Student: What surface does this nanobody cover on its target, a YCII-related domain-containing protein from Mycoplasmatota?

The target sequence is: MKTFIYQLKLDPRLYDNHAWTDEGKKAVECHYIRLKEDFEKGIIIHVGRTEDPTYDGFGIVVFNALSIEEAKAYMLDDPAVKGGQMTAKVFPYKQAFHQ

The starting binder is: QVQLQESGGGLVQAGGSLRLSCAASGNTISTYTMGWYRQAPGKERELVASITTSGSTKYADSVKGRFTISRDNAKNTVYLQMNSLKPEDTAVYYCAAHRPFYVGGEPAIGAYYTYWGQGTQVTVSS

Modelled complex:
């Protein structure tokens, strides 16, 4: 098992409220539920977000996977990424200090 | 729903000052992070300044030391004081109100609703 991080950003189009759909709202709900469940299962180490709602804001998911290929597949399977509400990038990640 | 209306734009000479106002209606702004954005012709809209519910502020590098965002929750209004104006500050300025997208009482990661004003033109002549 290796550690990875993926960074999430709200798609810039969704700064227009008219671009939100019921399907998009549900995708964000499913995204939240999946992250919470996978944290409880021990797949995810840490999930957090900046408290910045502007274009500078982002979220992070720190998790374990067998390879970068598996980590990318996990990121792309995120309901909000798959649905296009958020964009994401995945990186190999080193936890330097943690509780 | 919150509705936002900007005012205070206009034509000003370089080195001058303007104060923009953003009046909110339909809801109180006390629970929103408020922002000023600008869009120059041919460019994408960019964040200029933001102020959180607790009063913490953030500024674009290009305006630091010249612009000040403030909020008056009692008047349901946000301000942008713009000093030492440059021709590069010429743009339409938009007020924005951001609130989290909530799932089961918790803010969803990276998801916000944003309400926009109509914009006010600021033109800085050389």
């Amino acid at each position: 098992m290796k550690t990875f991080i993926y960074q999430l950003k709200l798609d810039p189009r969704l700064y227009d409220n008219h671009a939100w759909t019921d399907e998009g709202k549900k995708a964000v709900e499913c995204h939240y539920i999946r992250l919470k469940e996978d944290f409880e299962k021990g797949i995810i180490i840490h999930v957090g977000r900046t408290e910045d709602p502007t274009y500078d804001g982002f979220g992070i998911v720190v998790f374990n996977a067998l390879s970068i290929e598996e980590a990318k597949a996990y990121m792309l399977d995120d309901p909000a990424v798959k649905g296009g509400q958020m964009t994401a990038k995945v990186f190999p990640y080193k936890q330097a200090f943690h509780q | 729903q919150v509705q936002l209306q900007e005012s205070g734009g206009g034509l000003v000479q370089a080195g001058g000052s303007l104060r923009l106002s953003c009046a909110a209606s339909g809801n109180t702004i006390s629970t929103y992070t408020m922002g000023w954005y600008r869009q120059a012709p041919g460019k994408e809209r960019e964040l200029v300044a933001s102020i959180t519910t607790s009063g913490s502020t953030k500024y674009a590098d290009s305006v630091k030391g010249r612009f000040t965002i403030s909020r008056d929750n009692a008047k349901n209004t946000v301000y942008l004081q713009m000093n030492s104006l440059k021709p590069e500050d010429t743009a339409v300025y938009y007020c924005a109100a951001h609130r989290p997208f909530y799932v089961g009482g918790e803010p969803a990661i990276g998801a916000y609703y944003t309400y926009w004003g109509q914009g006010t033109q600021v033109t800085v002549s050389s």

Tutor: It covers helical residues, including Tyr15, Trp20, Val28 and Tyr32, a strand bearing Arg49, and an acidic loop around Pro53. CDR3 makes most of the contacts. Numbering runs sequentially along each chain, without an antibody scheme. All structures and binding effects here come from computation, not measurement.

Student: What happens in the first trial, with Ala108Ser and Tyr112Phe in the binder?

Tutor: Ala108 grazes target Val28 and Arg49, while Tyr112 hydrogen-bonds to Arg49 and rests on Pro53. The pair is inferior by the score, so the starting design remains the incumbent, our best so far. Ser108 gains a backbone hydrogen bond to Arg49, but Phe112 only lies against that residue, and binder Thr114 and Trp116 lose target Tyr15. These losses may outweigh new contacts elsewhere with the acidic loop.

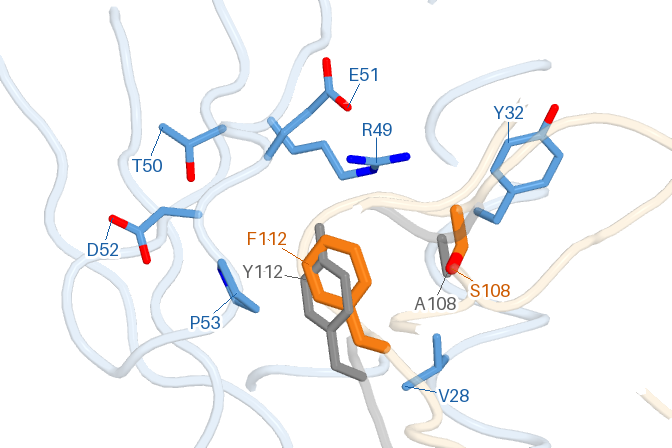
Ala108Ser and Tyr112Phe near target Arg49 and Pro53, with old side chains gray, new ones orange and target residues blue. Throughout, dashed lines are the polar contacts of just the one model drawn; the text follows the consensus of the predictions, so the two can differ.

Student: What about Phe101Leu with Gly110Gln?

Tutor: Phe101 covers target Trp20, Lys25 and Val28; Gly110 hardly reaches Leu10, Arg49 and Met86. This is predicted to be advantageous and becomes the incumbent. Leu101 keeps only Trp20, but Gln110 meets target Leu8, Lys9, Phe58 and Met86 and hydrogen-bonds to the backbone of Gly57 and Gly59. Filling space that glycine leaves empty plausibly helps, though neither replacement is tested alone.

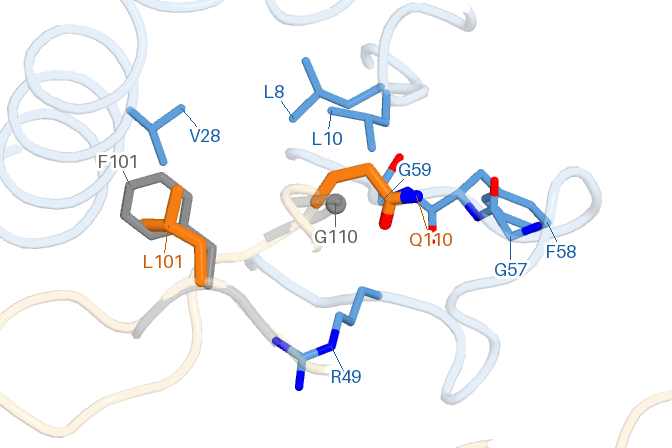
Phe101Leu and Gly110Gln with target Leu8, Val28, Gly57, Phe58 and Gly59.

Student: How do His98Trp and Tyr113Ile fare?

Tutor: His98 sits against target Tyr15, Pro53 and Thr54. Tyr113 touches Asn17 and Trp20 and hydrogen-bonds to Lys25. The replacements are predicted to be very damaging, and the incumbent stays. No reliable binding arrangement emerges, so crowding by the bulky tryptophan is only a guess.

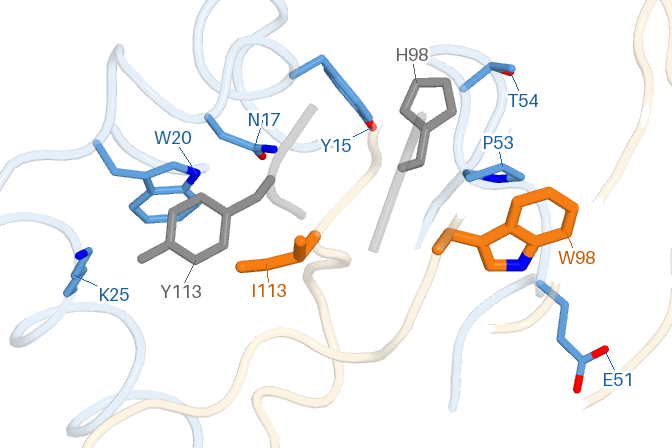
His98Trp and Tyr113Ile with target Tyr15, Trp20, Lys25 and Pro53.

Student: And His98Met, Ala108Ser and Gln110Gly together?

Tutor: His98 spans target Tyr15 and Pro53, the Ala108 backbone bonds to Arg49, and Gln110 lies beside Phe58. This variant is far inferior by the score and is dropped. Its placement is uncertain, but removing the glutamine side chain probably empties a useful site.

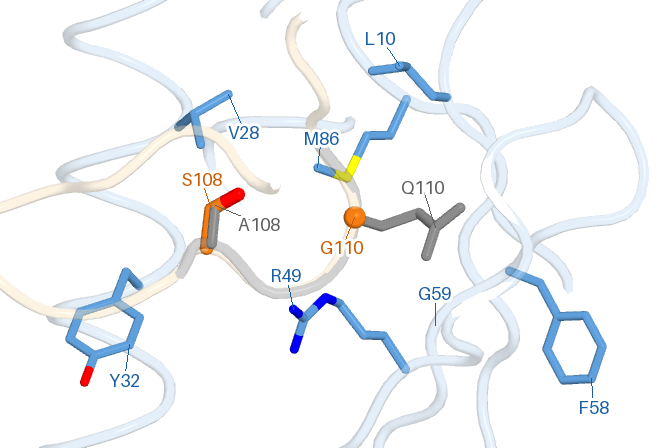
Gln110Gly and Ala108Ser with target Arg49, Phe58 and Met86.

Student: What comes of Leu101Trp, Gln110Ile and Ala111Phe?

Tutor: Leu101 touches target Trp20, Ala111 touches Trp20 and Val28, and Gln110 bonds to the target backbone. The trio is expected to reduce affinity sharply and is discarded. There is no dependable complex to inspect. Two larger rings might crowd Trp20, and isoleucine cannot form side-chain hydrogen bonds.

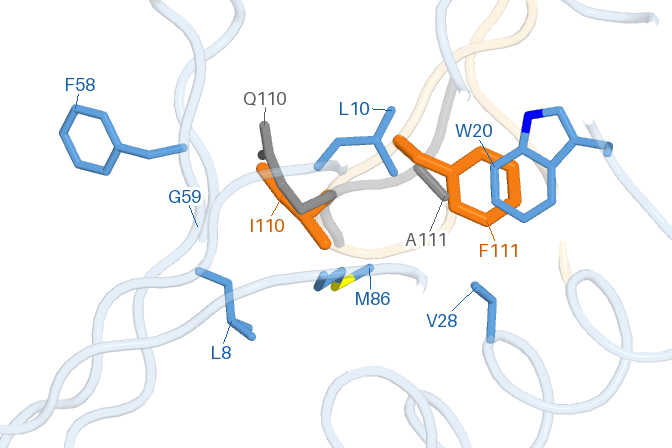
Gln110Ile and Ala111Phe with target Trp20, Val28 and Phe58.

Student: Suppose the replacements are Leu101Lys and Tyr113Phe?

Tutor: Both old residues lean on target Trp20, and Tyr113 also contacts Asn17 and bonds to Lys25. The change is predicted to be very harmful, leaving the incumbent in place. The binder cannot be positioned with confidence; perhaps a positive charge is unwelcome near Trp20 and Lys25.

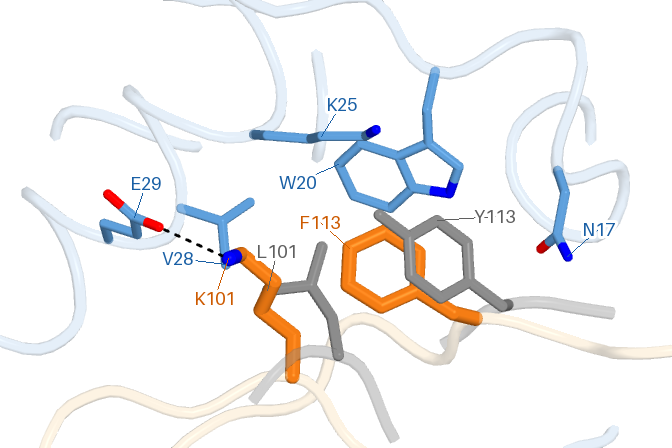
Leu101Lys and Tyr113Phe with target Asn17, Trp20 and Lys25.

Student: In CDR2, what do Thr52Lys and Lys58Tyr do?

Tutor: Binder Thr52 has no lasting contact, whereas Lys58 forms salt bridges with target Asp52 and Asp56. By the score, the result is far inferior and is not kept. Its geometry is unresolved, but neutral tyrosine cannot supply those salt bridges, and a lysine at 52 apparently fails to compensate.

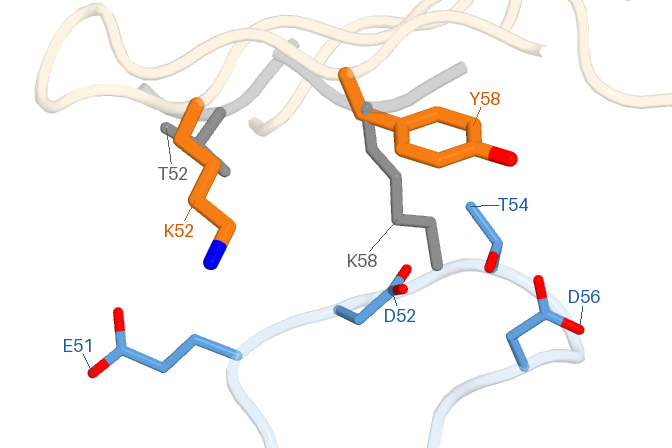
Thr52Lys and Lys58Tyr with target Glu51, Asp52 and Asp56.

Student: And Ser56Arg alone?

Tutor: Ser56, also in CDR2, makes no consistent contact with the target. The replacement is predicted to be harmless but no improvement, so the incumbent stands. Arginine finds no steady partner here either, which probably explains the tie.

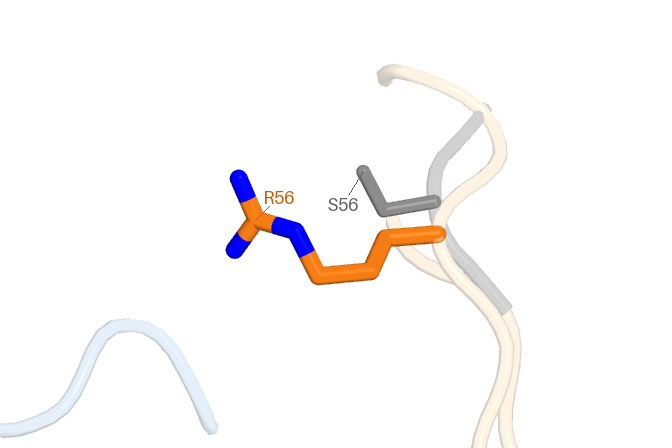
Ser56Arg, with no target residue close enough to draw.

Student: Back in CDR3, how about Ala108Leu and Ile109Phe?

Tutor: Ala108 bonds through its backbone to target Arg49, and Ile109 nestles against Tyr32 and Val47. A large drop in affinity is expected, and the pair is rejected. Leu108 now touches Val28, and Phe109 meets His31, Val47, Gly48 and Arg49. However, the Arg49 bond disappears, and binder Gln110 loses Leu8, Lys9 and Gly57. The added bulk seems to displace the neighboring part of CDR3.

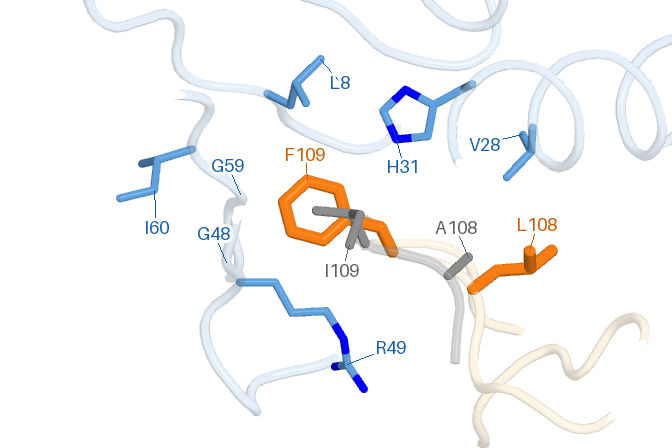
Ala108Leu and Ile109Phe with target Val28, His31 and Arg49.

Student: What if Ser56Arg comes with His98Phe and Tyr113Leu?

Tutor: Ser56 has no regular partner, His98 touches target Tyr15, Pro53 and Thr54, and Tyr113 touches Asn17, Trp20 and Lys25. The combination is superior by the score, and all three enter the incumbent. Phe98 keeps histidine's partners, Leu113 gives up Lys25, and Arg56 remains unengaged. These contacts do not explain the gain, though phenylalanine may suit the nonpolar rings of Tyr15 and Pro53 without tryptophan's bulk.

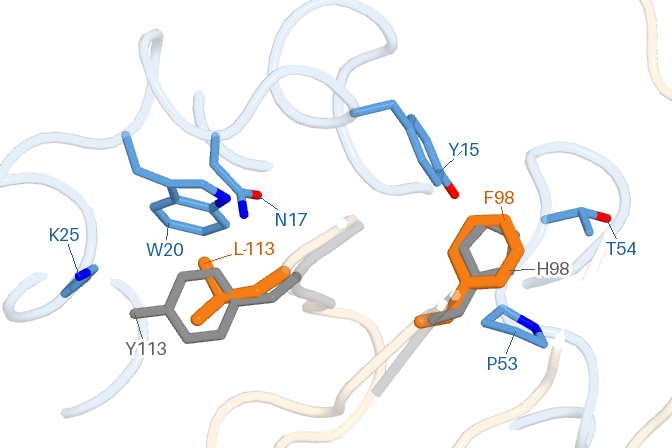
His98Phe and Tyr113Leu with target Tyr15, Asn17, Trp20 and Pro53.

Student: What does Gln110Tyr do?

Tutor: In this incumbent, Gln110 contacts target Lys9 and Phe58 and bonds to the Gly57 backbone. The replacement is expected to enhance affinity and is carried forward. Tyr110 retains those partners, adds Gly59, and hydrogen-bonds to the backbone of Asp52, Pro53 and Thr54 too. Binder Leu101 also reaches target Lys25. Here one replacement earns the credit, probably because its ring fills the space while its hydroxyl reaches the loop backbone.

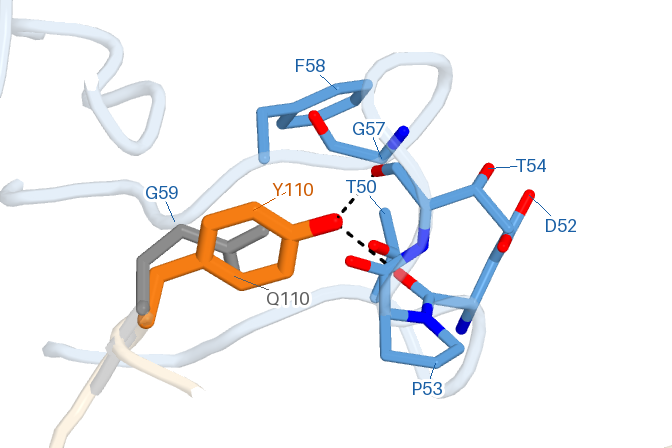
Gln110Tyr with target Asp52, Pro53, Thr54, Gly57 and Phe58.

Student: How does a trial of Ala108Ser, Tyr110Gly and Thr114Ile turn out?

Tutor: Ala108 bonds to target Arg49, Tyr110 grips the acidic loop, and Thr114 touches Tyr15 with a backbone bond to Asn17. The set is predicted to be highly damaging and is set aside. Ile114 preserves threonine's contacts, but Ser108 and Gly110 only skim the target. Losing the tyrosine is the likeliest cause, although it is not isolated.

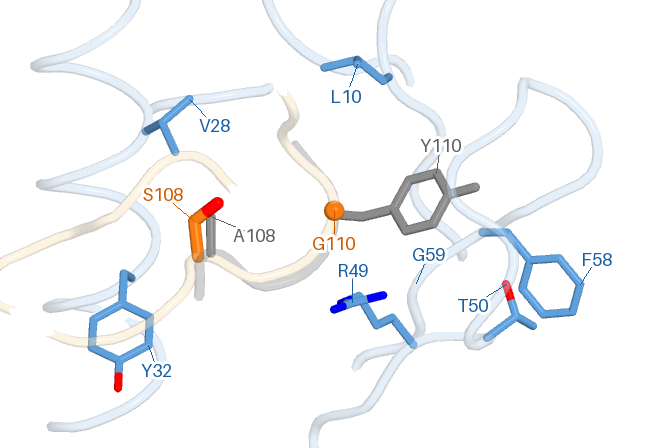
Tyr110Gly and Ala108Ser with target Val28, Arg49 and Phe58.

Student: What about Tyr112Ser and Tyr115Ser?

Tutor: Tyr112 rests on target Pro53 and makes a backbone bond to Trp20; Tyr115 merely brushes Asn17. The incumbent is far superior by the score and stays. The variant has no trustworthy placement, but serine may be too small to cover Pro53.

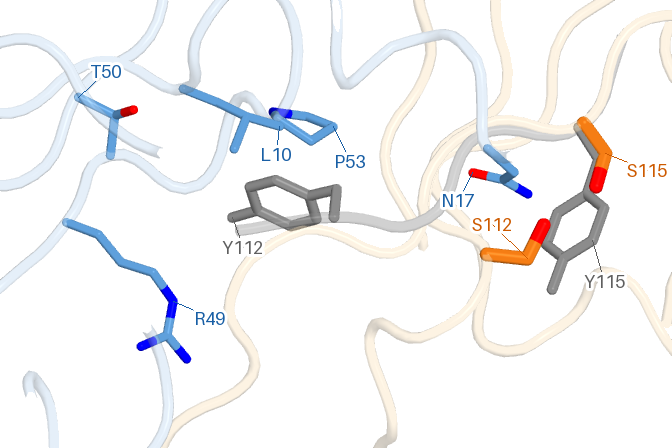
Tyr112Ser and Tyr115Ser laid onto the earlier design's pose, with target Asn17, Arg49 and Pro53.

Student: And Leu101Pro?

Tutor: Leu101 now lies across target Trp20, Lys25 and Val28. Proline is predicted to be very harmful and is not adopted. No clear bound structure results. Proline has less reach and restricts the backbone, so it could both uncover this patch and distort CDR3.

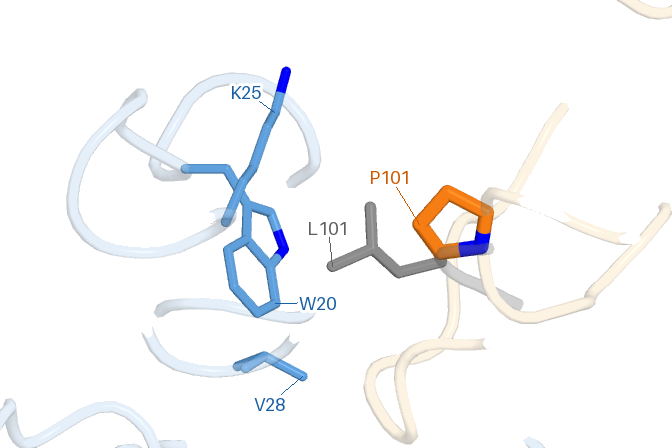
Leu101Pro with target Trp20, Lys25 and Val28.

Student: What follows from Leu101Ala, Tyr110Phe and Ala111Glu?

Tutor: Leu101 and Ala111 share target Trp20 and Val28, while Tyr110 bonds to the acidic loop. Predicted affinity falls steeply, so nothing is retained. The new contacts are uncertain. A shortened side chain, a missing hydroxyl and a charge beside nonpolar residues could each contribute.

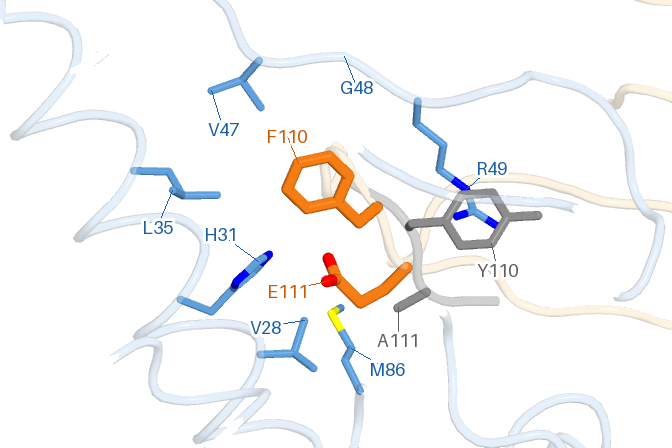
Tyr110Phe and Ala111Glu with target Val28, His31, Arg49 and Met86.

Student: How do Phe98His and Tyr110Gly compare with the incumbent?

Tutor: Phe98 touches target Tyr15, Pro53 and Thr54, and Tyr110 reaches Lys9 and the acidic loop. Restoring these starting residues is predicted to be strongly damaging, so the incumbent holds. His98 keeps only Pro53, and Gly110 makes scant contact. This again suggests that position 110 needs filling, though both replacements may matter.

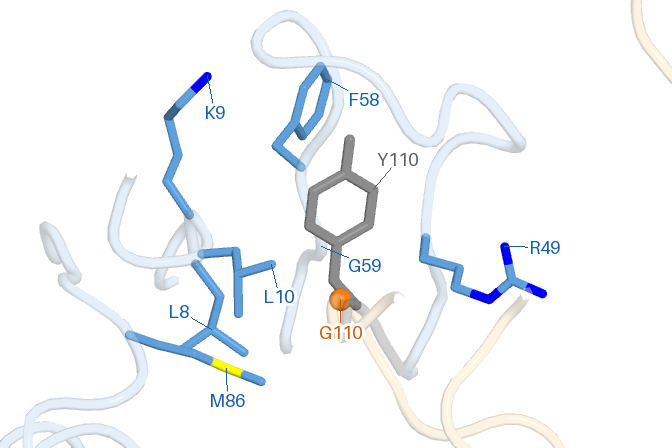
Tyr110Gly with target Lys9, Arg49, Phe58 and Gly59.

Student: What of Ser50Asp, Val103Ile and Glu106Ile?

Tutor: Ser50 in CDR2 has no stable contact. Val103 meets target Glu29 and Tyr32, and Glu106 also leans on Tyr32. The variant is far inferior by the score and is dropped. Without a credible complex the cause stays open, though the acidic loop might repel the new aspartate.

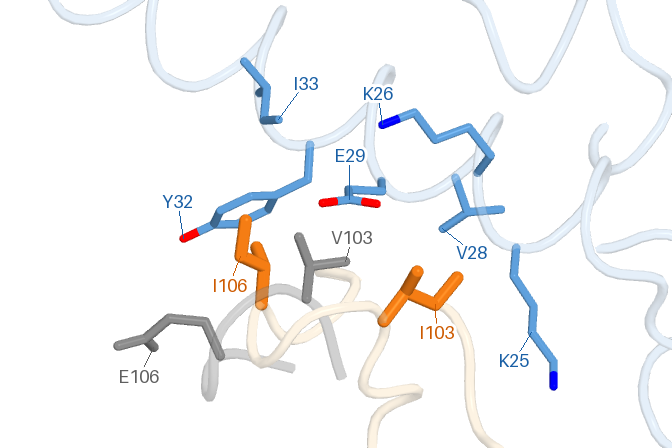
Val103Ile and Glu106Ile with target Val28, Glu29 and Tyr32.

Student: Which design is best overall?

Tutor: The one carrying Ser56Arg, His98Phe, Phe101Leu, Gly110Tyr and Tyr113Leu. It is far superior to the start by the score, with a confidently predicted interface. In this model Arg56 forms a salt bridge with target Glu51, although that replacement shows no benefit alone.

Its sequence is: QVQLQESGGGLVQAGGSLRLSCAASGNTISTYTMGWYRQAPGKERELVASITTSGRTKYADSVKGRFTISRDNAKNTVYLQMNSLKPEDTAVYYCAAFRPLYVGGEPAIYAYLTYWGQGTQVTVSS

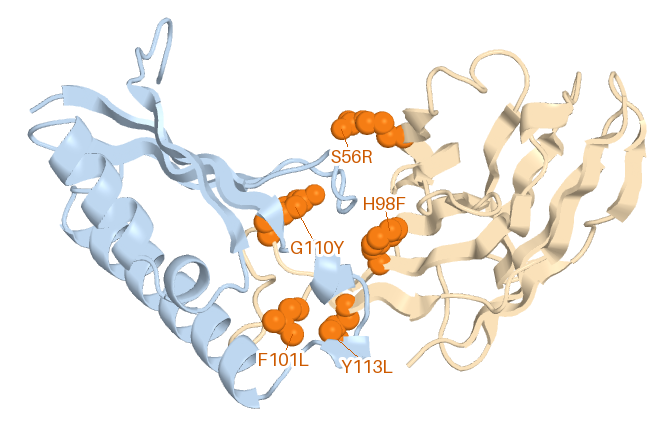
The whole final complex, with the target pale blue, the binder pale orange and side chains that differ from the start as orange spheres.

Student: So what does this target want from a binder?

Tutor: Most clearly, the predictions favor tyrosine at binder position 110, with a ring against target Phe58 and hydrogen bonds to the acidic loop's backbone. They also favor nonpolar cover: Phe98 on target Tyr15 and Pro53, Tyr112 on Pro53, and Leu101, Ala111 and Leu113 around Trp20. Binder Ala108 supplies a backbone bond to Arg49, Ile109 fits against Tyr32 and Val47, and positive Lys58 pairs with Asp52 and Asp56.

They disfavor proline at 101. With less certainty, because the replacements come in groups, they also disfavor glycine at 110, extra bulk at 108, 109 or 111, charged residues facing Trp20, and losing Lys58 or Tyr112.